The target is a bacterial AMMECR1 domain-containing protein.

Target sequence: MAQQEGAQAASLTEEQGKALLWLARETIARHLGMEPHGPGADIAARLLDQELRHKRGTFVTLKKHGELRGCVGCLTAIDSIVEGVKRNALHAAFDDSRFRPVEKNELAAIEVEISILTEPIPLVYGNAEELLCTLQVGIDGVIIRQGMRSATFLPQVWEQLPDPGDFLNHLCRKACLPAEAWRSGCLELFIYRVQYFAEHG

Starting minibinder sequence: MERRPRIEVRLDGDTLVLTVRNPEGYPQRYRVRLPREEIDKLAEIFREAAREGDPDLFFEVLEELDERGNVEVEHLDPAR

In silico complex, binder last:
């Protein structure tokens, strides 16, 4: 099995993933006024790695007792991975309108997950049947876009919407587009893959 | 009755925070950083779009702001 290095711009090491998880948690803890924990030499070194300075889409997901507690991310690769993780951690913890801000007394019960997106690749399709045959269920993250009407589903959404037509219909609605806008072939689509890192659960 | 996206407008310092909820309840958020003088005018335009439930006006103005590089898109993903 060949996962091509070089072609997988988002293949971070386990050590880099651990460093990002530490960073997300520490960022939240510092916002709450808690005493900083030193990262240790290994984590400090990884946070300086050049790979983490690349601009990539990232998501930070917080779970509490196995349930979603916050999840914020950006597809536009404006920030480096390090800066994106810090910002998304703060927004997931304190500015996700679906949830109250995280409090100091619940932080120990929160588990952090980080998603690093590969560079999205345009998906050109001539018709609906070609698109449905091309998407890899359970694998592809999908971005749709028409101007600022844009939306994404991470690959894990396939578990809830395993039919590609349903998946695309819901994605279009998320972007404030007609549910079947993907059928016309006029919608921009991009696919990406996700590398996940999660704290010990 | 027609289901329309719900638009919410919030000022957070020098950042305009805009949230759009589609009928499926999957919110999407935009952060727009602008000088104070501009942000108040734009907040009112977006509030008008919210009052009328006018997604075309909302996205038209947002696209113009994006051309200036002032817009960040945030996704609140259902993940589970």
């Amino acid at each position: 099995m060949a996962q091509q290095e070089g072609a997988q711009a988002a293949s971070l090491t386990e050590e880099q993933g651990k460093a990002l998880l530490w960073l997300a948690r520490e960022t939240i803890a510092r916002h709450l006024g808690m005493e900083p924990h030193g990262p240790g030499a290994d984590i400090a070194a990884r946070l300086l790695d050049q790979e983490l300075r690349h601009k990539r889409g990232t998501f930070v997901t917080l779970k509490k007792h196995g349930e979603l507690r916050g999840c914020v991310g950006c597809l536009t690769a404006i920030d480096s991975i390090v800066e994106g993780v810090k910002r998304n951690a703060l927004h997931a913890a304190f500015d996700d309108s679906r949830f109250r801000p995280v409090e100091k007394n619940e932080l120990a019960a929160i588990e952090v997950e980080i998603s690093i997106l590969t560079e999205p690749i345009p998906l050109v399709y001539g018709n609906a049947e070609e698109l449905l045959c091309t998407l890899q269920v359970g694998i592809d993250g999908v971005i749709i876009r028409q101007g600022m009407r844009s939306a994404t589903f991470l690959p894990q959404v396939w578990e809830q919407l395993p039919d590609p037509g349903d998946f695309l219909n819901h994605l279009c609605r998320k972007a404030c587009l007609p549910a079947e806008a993907w059928r016309s072939g006029c919608l921009e689509l991009f696919i990406y893959r996700v590398q996940y890192f999660a704290e010990h659960g | 009755m027609e289901r329309r996206p719900r638009i919410e407008v919030r000022l957070d310092g020098d950042t305009l925070v805009l949230t759009v909820r589609n009928p499926e309840g999957y919110p999407q958020r935009y952060r727009v950083r602008l000088p104070r003088e501009e942000i108040d005018k734009l907040a009112e335009i977006f509030r008008e779009a919210a009052r009328e439930g006018d997604p075309d006006l909302f996205f038209e103005v947002l696209e113009e702001l994006d051309e200036r590089g002032n817009v960040e898109v945030e996704h609140l993903d259902p993940a589970r």

All structures and binding outcomes here are computed predictions, not experimental observations.

The first candidate makes E24A, F59L and D66R. Binder E24 forms a salt bridge with target R173, binder F59 rests against target M148, R149 and C176, and binder D66 touches M148. How is binding expected to compare with the starting design?

Prediction: Likely far weaker, so the start remains the working design. No reliable bound arrangement emerges, and the loss cannot be assigned to any one change.

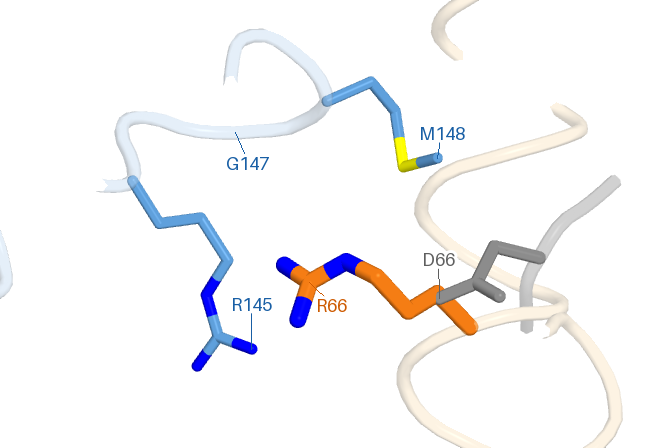
Binder D66R beside target R145, G147 and M148, with the old side chain gray, the new one orange and target residues blue. In every panel, a dashed line is a polar contact in that particular model; the text follows the consensus of the predictions, so the two can differ.

Binder H75 lies against target F59, L75, A151 and T152 and pairs its backbone with target G73. Is the effect of H75D on affinity positive, negative or null?

Prediction: Positive, and H75D enters the working design. The aspartate keeps the G73 pairing, hydrogen-bonds to the T152 backbone and forms a salt bridge with target K174. Nearby, binder V73 gains hydrogen bonds to target L75 and T76. A small acid probably suits this spot because both a lysine and a backbone donor are within reach.

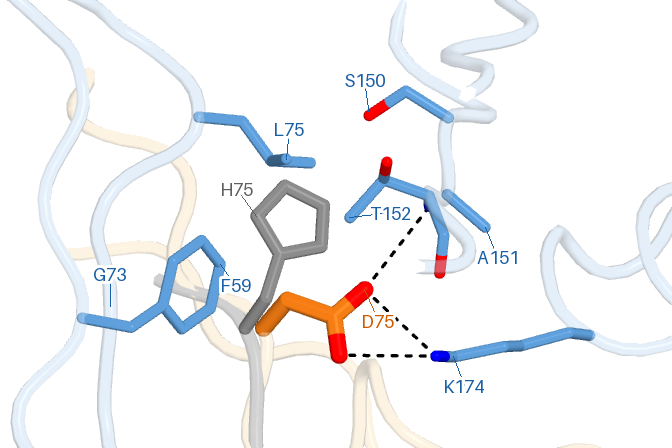
Binder H75D among target F59, G73, L75, T152 and K174.

Binder E24 pairs with target R173, while binder F59, on the second helix, covers target M148 and R149. Does a candidate with E24W and F59I show enhanced affinity over the working design?

Prediction: No, greatly diminished, and it is dropped. Without a dependable model of the complex, contacts cannot show whether losing the charge or the phenyl ring matters more.

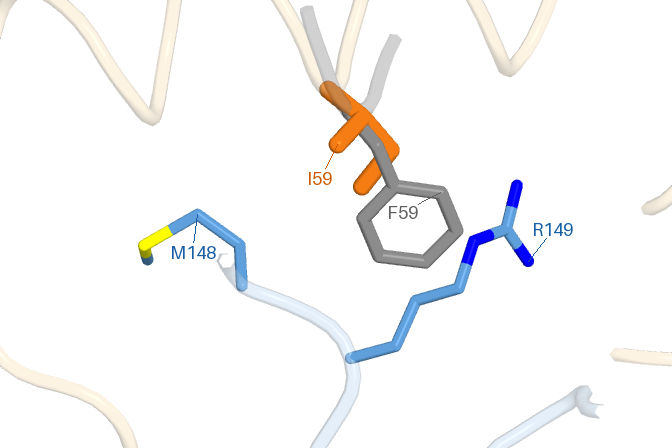
Binder F59I beside target M148 and R149.

Binder D75 bonds to target T152 and K174, and binder A79, in the terminal loop, touches target Q156. What do D75L and A79H do to affinity?

Prediction: They lower it, and neither is kept. Leucine preserves the packing and backbone pairing but loses both side-chain bonds, while histidine reaches target L154 and hydrogen-bonds to Q156. The missing carboxylate is a plausible cause, though not an isolated one.

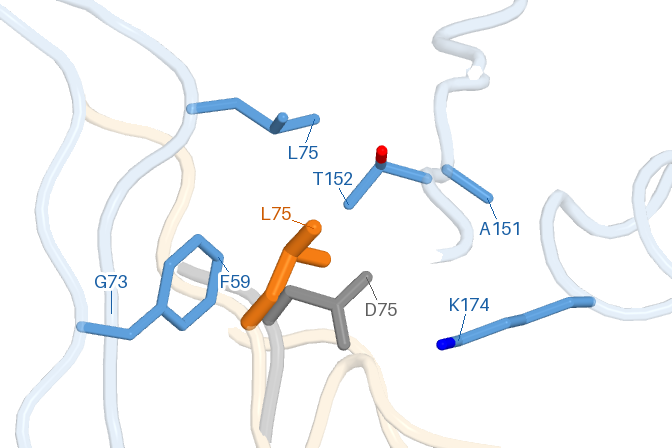
Binder D75L among target F59, G73, L75, T152 and K174.

Binder L76, on the fourth strand, hydrogen-bonds through its backbone to target R98. With L76D, does the binder become less sticky toward the target?

Prediction: Yes, less sticky, so leucine stays. The aspartate gains a salt bridge with R98 but sits near target D96, where repulsion between acids may outweigh that gain.

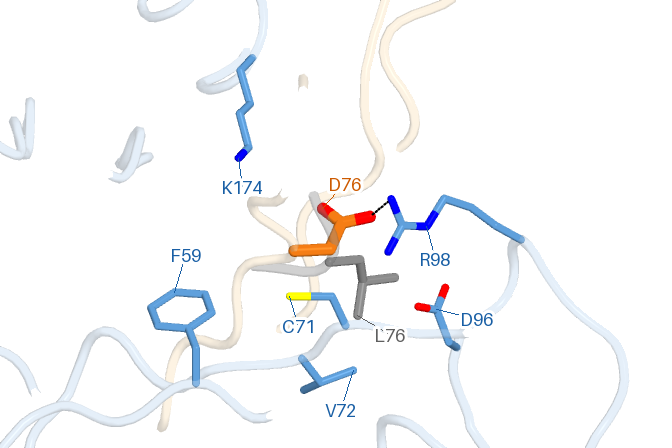
Binder L76D near target V72, D96 and R98.

Binder Y30 leans on target M148 and hydrogen-bonds to its backbone, while binder F59 contacts target M148 and R149. How should a candidate with Y30M and F59Y compare with the working design?

Prediction: Binding is likely impaired, and both changes are set aside. The new tyrosine keeps the phenylalanine's contacts, but methionine only grazes M148 and loses the hydrogen bond. A looser hold on M148 may be responsible.

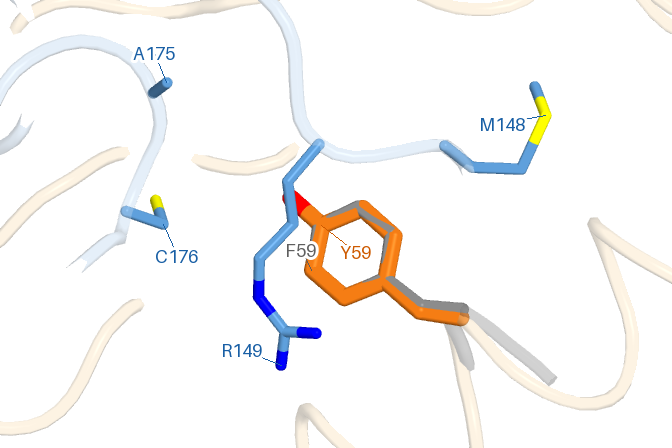
Binder F59Y beside target M148, R149, A175 and C176.

Binder R10 and R29 both form salt bridges with target D95, and binder Q28 touches target A151. Is the combined effect of R10Y, Q28K and R29K positive, negative or null?

Prediction: Negative, so the working design stands. Binder K29 retains its salt bridge and K28 hydrogen-bonds to target S150, but binder Y10 offers D95 only a hydrogen bond. Less positive charge around D95 could contribute.

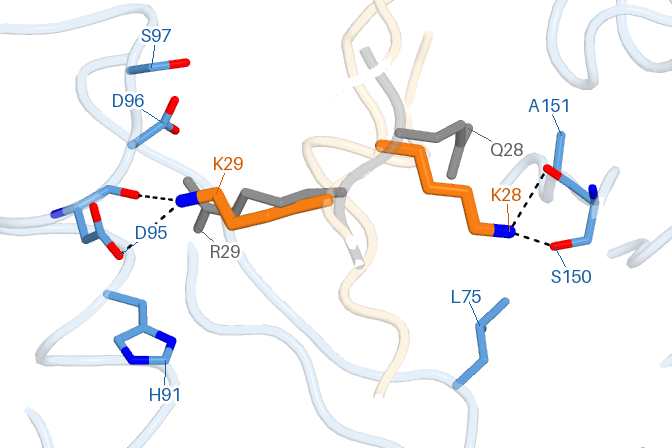
Binder Q28K and R29K near target D95, S150 and A151.

Binder Q28 contacts target A151, and binder E74 hydrogen-bonds to target H91. Do Q28S and E74K enhance affinity?

Prediction: No, they diminish it sharply and are discarded. No trustworthy complex is modelled. Reversing the charge beside H91 may be disruptive, but its effect cannot be separated from shortening the glutamine.

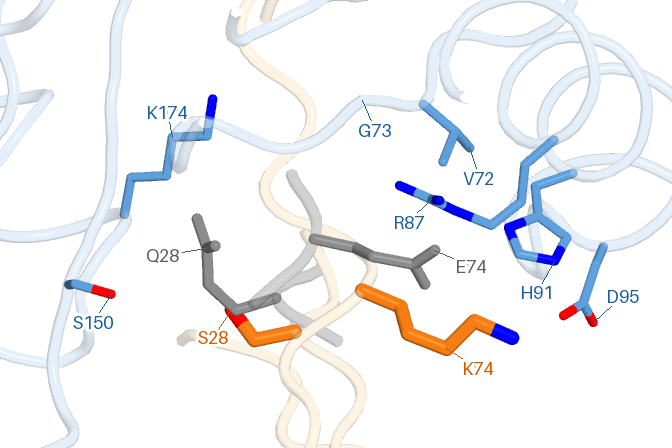
Binder E74K and Q28S with target R87, H91, S150 and K174.

Binder D66 touches target M148, while binder D77 makes a salt bridge with target R98 and a backbone hydrogen bond to target K174. What do D66I and D77E do to affinity?

Prediction: They lower it greatly, and neither carries forward. The binder's placement becomes too uncertain for contacts to explain why.

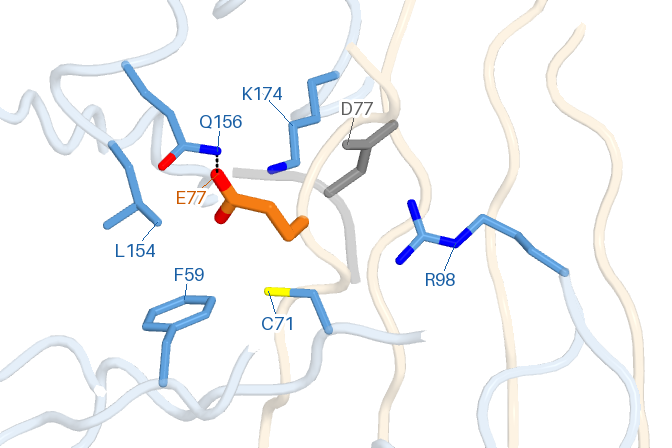
Binder D77E near target C71, R98 and K174.

Binder R29, on the third strand, holds target D95 through packing, a salt bridge and a hydrogen bond to its backbone. Does R29Q make the binder less sticky?

Prediction: Yes, less sticky, and arginine stays. Glutamine keeps the backbone bond and adds a hydrogen bond to target S97, but gives up the packing and salt bridge. Here the neutral contact apparently fails to make up the difference.

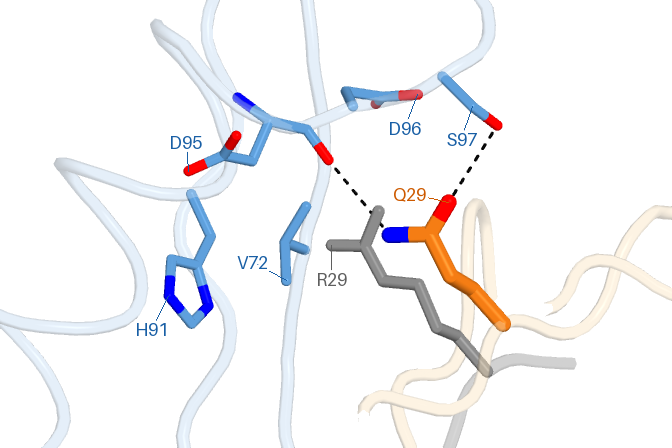
Binder R29Q beside target H91, D95 and S97.

This candidate combines D66N, V73Q and D77G. Binder D66 touches target M148, binder V73 bonds through its backbone to target L75 and T76, and binder D77 engages target R98 and K174. What binding outcome is expected?

Prediction: Likely improved, and all three join the working design. Binder N66 still touches M148, while Q73 keeps its backbone bonds and adds hydrogen bonds to target S150. Binder G77 loses the salt bridge, but its backbone bonds to target C71 and R98. Glutamine's polar reach and glycine's flexibility may both help, though their shares are unknown.

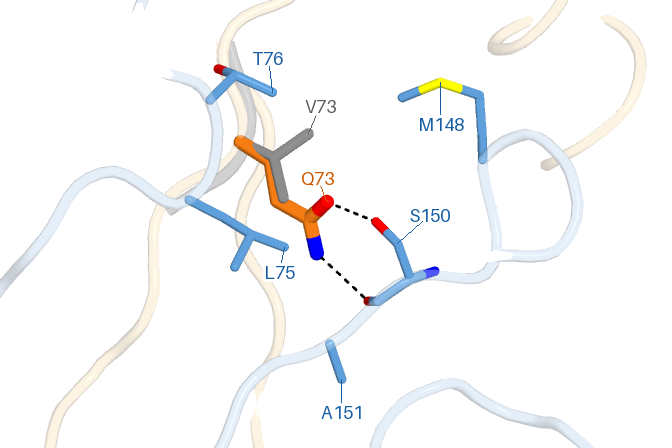
Binder V73Q among target L75, T76 and S150.

Binder F59 sits against target M148, R149 and C176, and binder Q73 bonds to target L75, T76 and S150. Is the effect of F59Y with Q73T positive, negative or null?

Prediction: Negative, so neither is adopted. Tyrosine keeps the same partners, whereas threonine loses the hydrogen bonds and only brushes the target. It may be too short to reach S150, although a cost from tyrosine remains possible.

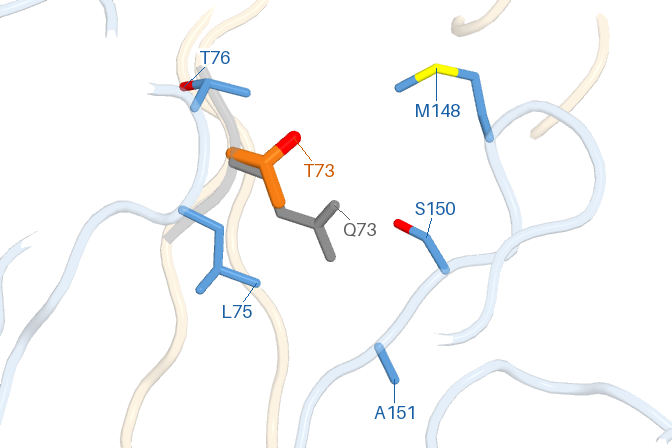
Binder Q73T among target L75, T76, M148 and S150.

On the binder's third strand, Y26 touches target F153 and K174, R29 pairs with target D95, and Y30 bonds to the target M148 backbone. Do Y26M, R29Q and Y30F together enhance affinity?

Prediction: No, it is comparable, and the working design is unchanged. Methionine still touches K174, glutamine hydrogen-bonds to target D95 and S97, and phenylalanine contacts M148 without the hydrogen bond. Since R29Q alone is unfavorable in an earlier design, its companions or the newer background may offset it.

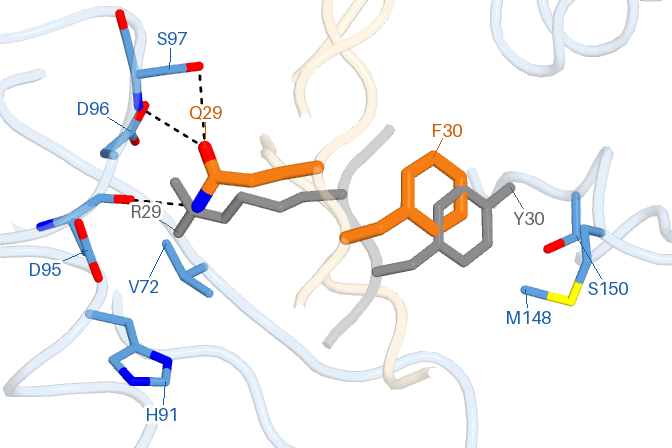
Binder R29Q and Y30F with target D95, S97 and M148.

In the current working design, binder L76 rests against target D96. What does L76D do to affinity in this setting?

Prediction: It lowers it, and leucine is retained. The change replaces a packing contact with two neighboring negative charges, which probably repel. Binder Q28 also loses its hydrogen bond to target S150.

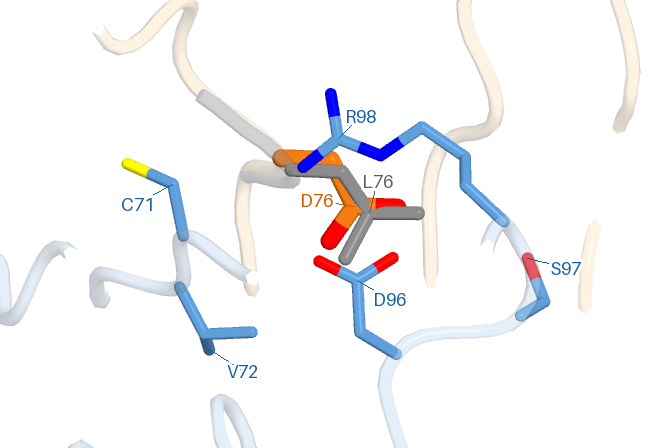
Binder L76D beside target D96, S97 and R98.

Binder P5, in a loop, touches target C176, and binder E63 contacts target M148 and hydrogen-bonds to its backbone. With P5Y and E63D, does the binder become less sticky?

Prediction: No, it becomes stickier, and both enter the working design. Each new residue keeps its predecessor's interactions, so the contacts do not explain the gain. A closer fit from the larger ring or the shorter acid is possible.

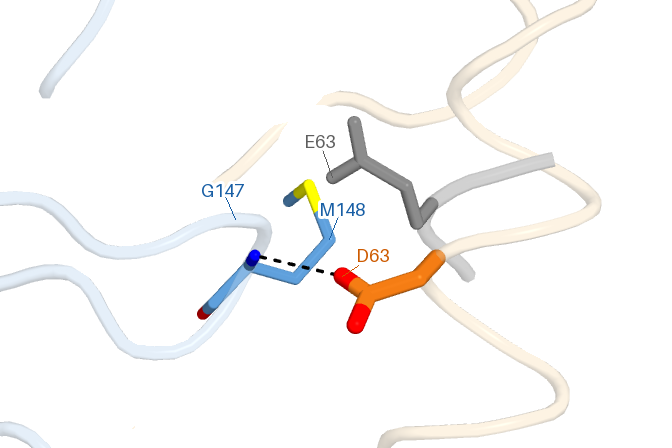
Binder E63D beside target G147 and M148.

Binder A49, on the first helix, has no lasting target contact, and binder L76 now only skims target C71, V72 and D96 through R98. How is a candidate with A49I and L76D expected to bind?

Prediction: Likely more weakly than the working design, which stays. Isoleucine makes no lasting contact either, while aspartate pairs with R98 but again approaches D96. This resembles L76D alone, though an effect of A49I on the fold cannot be excluded.

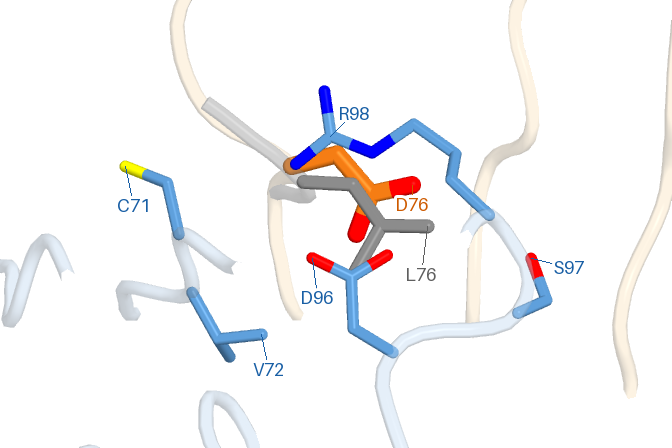
Binder L76D with target C71, V72, D96 and R98.

Binder P55, on the second helix, lightly touches target R149, and binder L76 remains in faint contact around target D96. Is the effect of P55A with L76D positive, negative or null?

Prediction: Negative, and neither is kept. Alanine hardly engages R149. The aspartate contacts target R98 without a salt bridge, and binder G77 loses its backbone pairing with target C71. An acid at position 76 may unsettle the adjoining loop, although P55A could contribute.

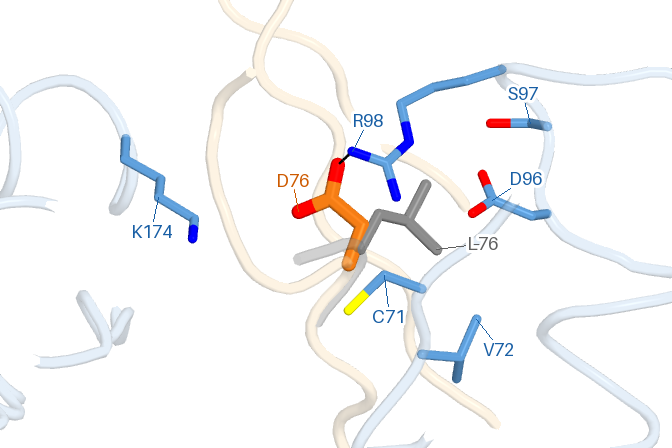
Binder L76D near target C71, D96, R98 and K174.

The best design overall carries P5Y, E63D, D66N, V73Q, H75D and D77G. It is predicted to bind far better than the start, with a confidently modelled interface.

Final sequence: MERRYRIEVRLDGDTLVLTVRNPEGYPQRYRVRLPREEIDKLAEIFREAAREGDPDLFFEVLDELNERGNVEQEDLGPAR

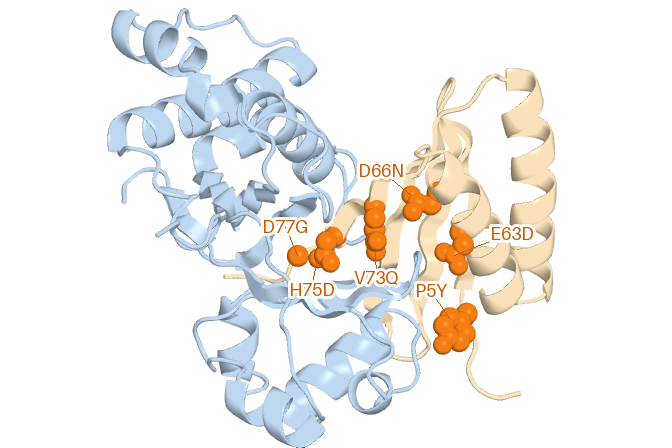
The final complex, with the target pale blue, the binder pale orange and side chains that differ from the start as orange spheres.

The predictions favor a binder whose fourth strand and following loop pair with the backbone of target C71, G73 and L75. The clearest preference is aspartate at binder position 75, within reach of target K174. Glutamine at 73, bonding to target S150, and glycine at 77 are favored as a group with asparagine at 66. Tyrosine at 5 and aspartate at 63 are favored as a pair.

The best modelled interface also surrounds target M148 with binder Y30, F59, L62, D63 and N66, and meets target D95 with binder arginines 10, 29 and 31, although glutamine at 29 is tolerated in one combination. Binder acids E24, D56, E72 and E74 face target R173, R149, R87 and H91, respectively.

The predictions consistently favor leucine over aspartate at binder position 76, near target D96, even when the acid gains a salt bridge. They also suggest caution about replacing binder F59 or E24, putting arginine or isoleucine at 66, or reversing the charge at 74, though each of those warnings rests on candidates with several changes.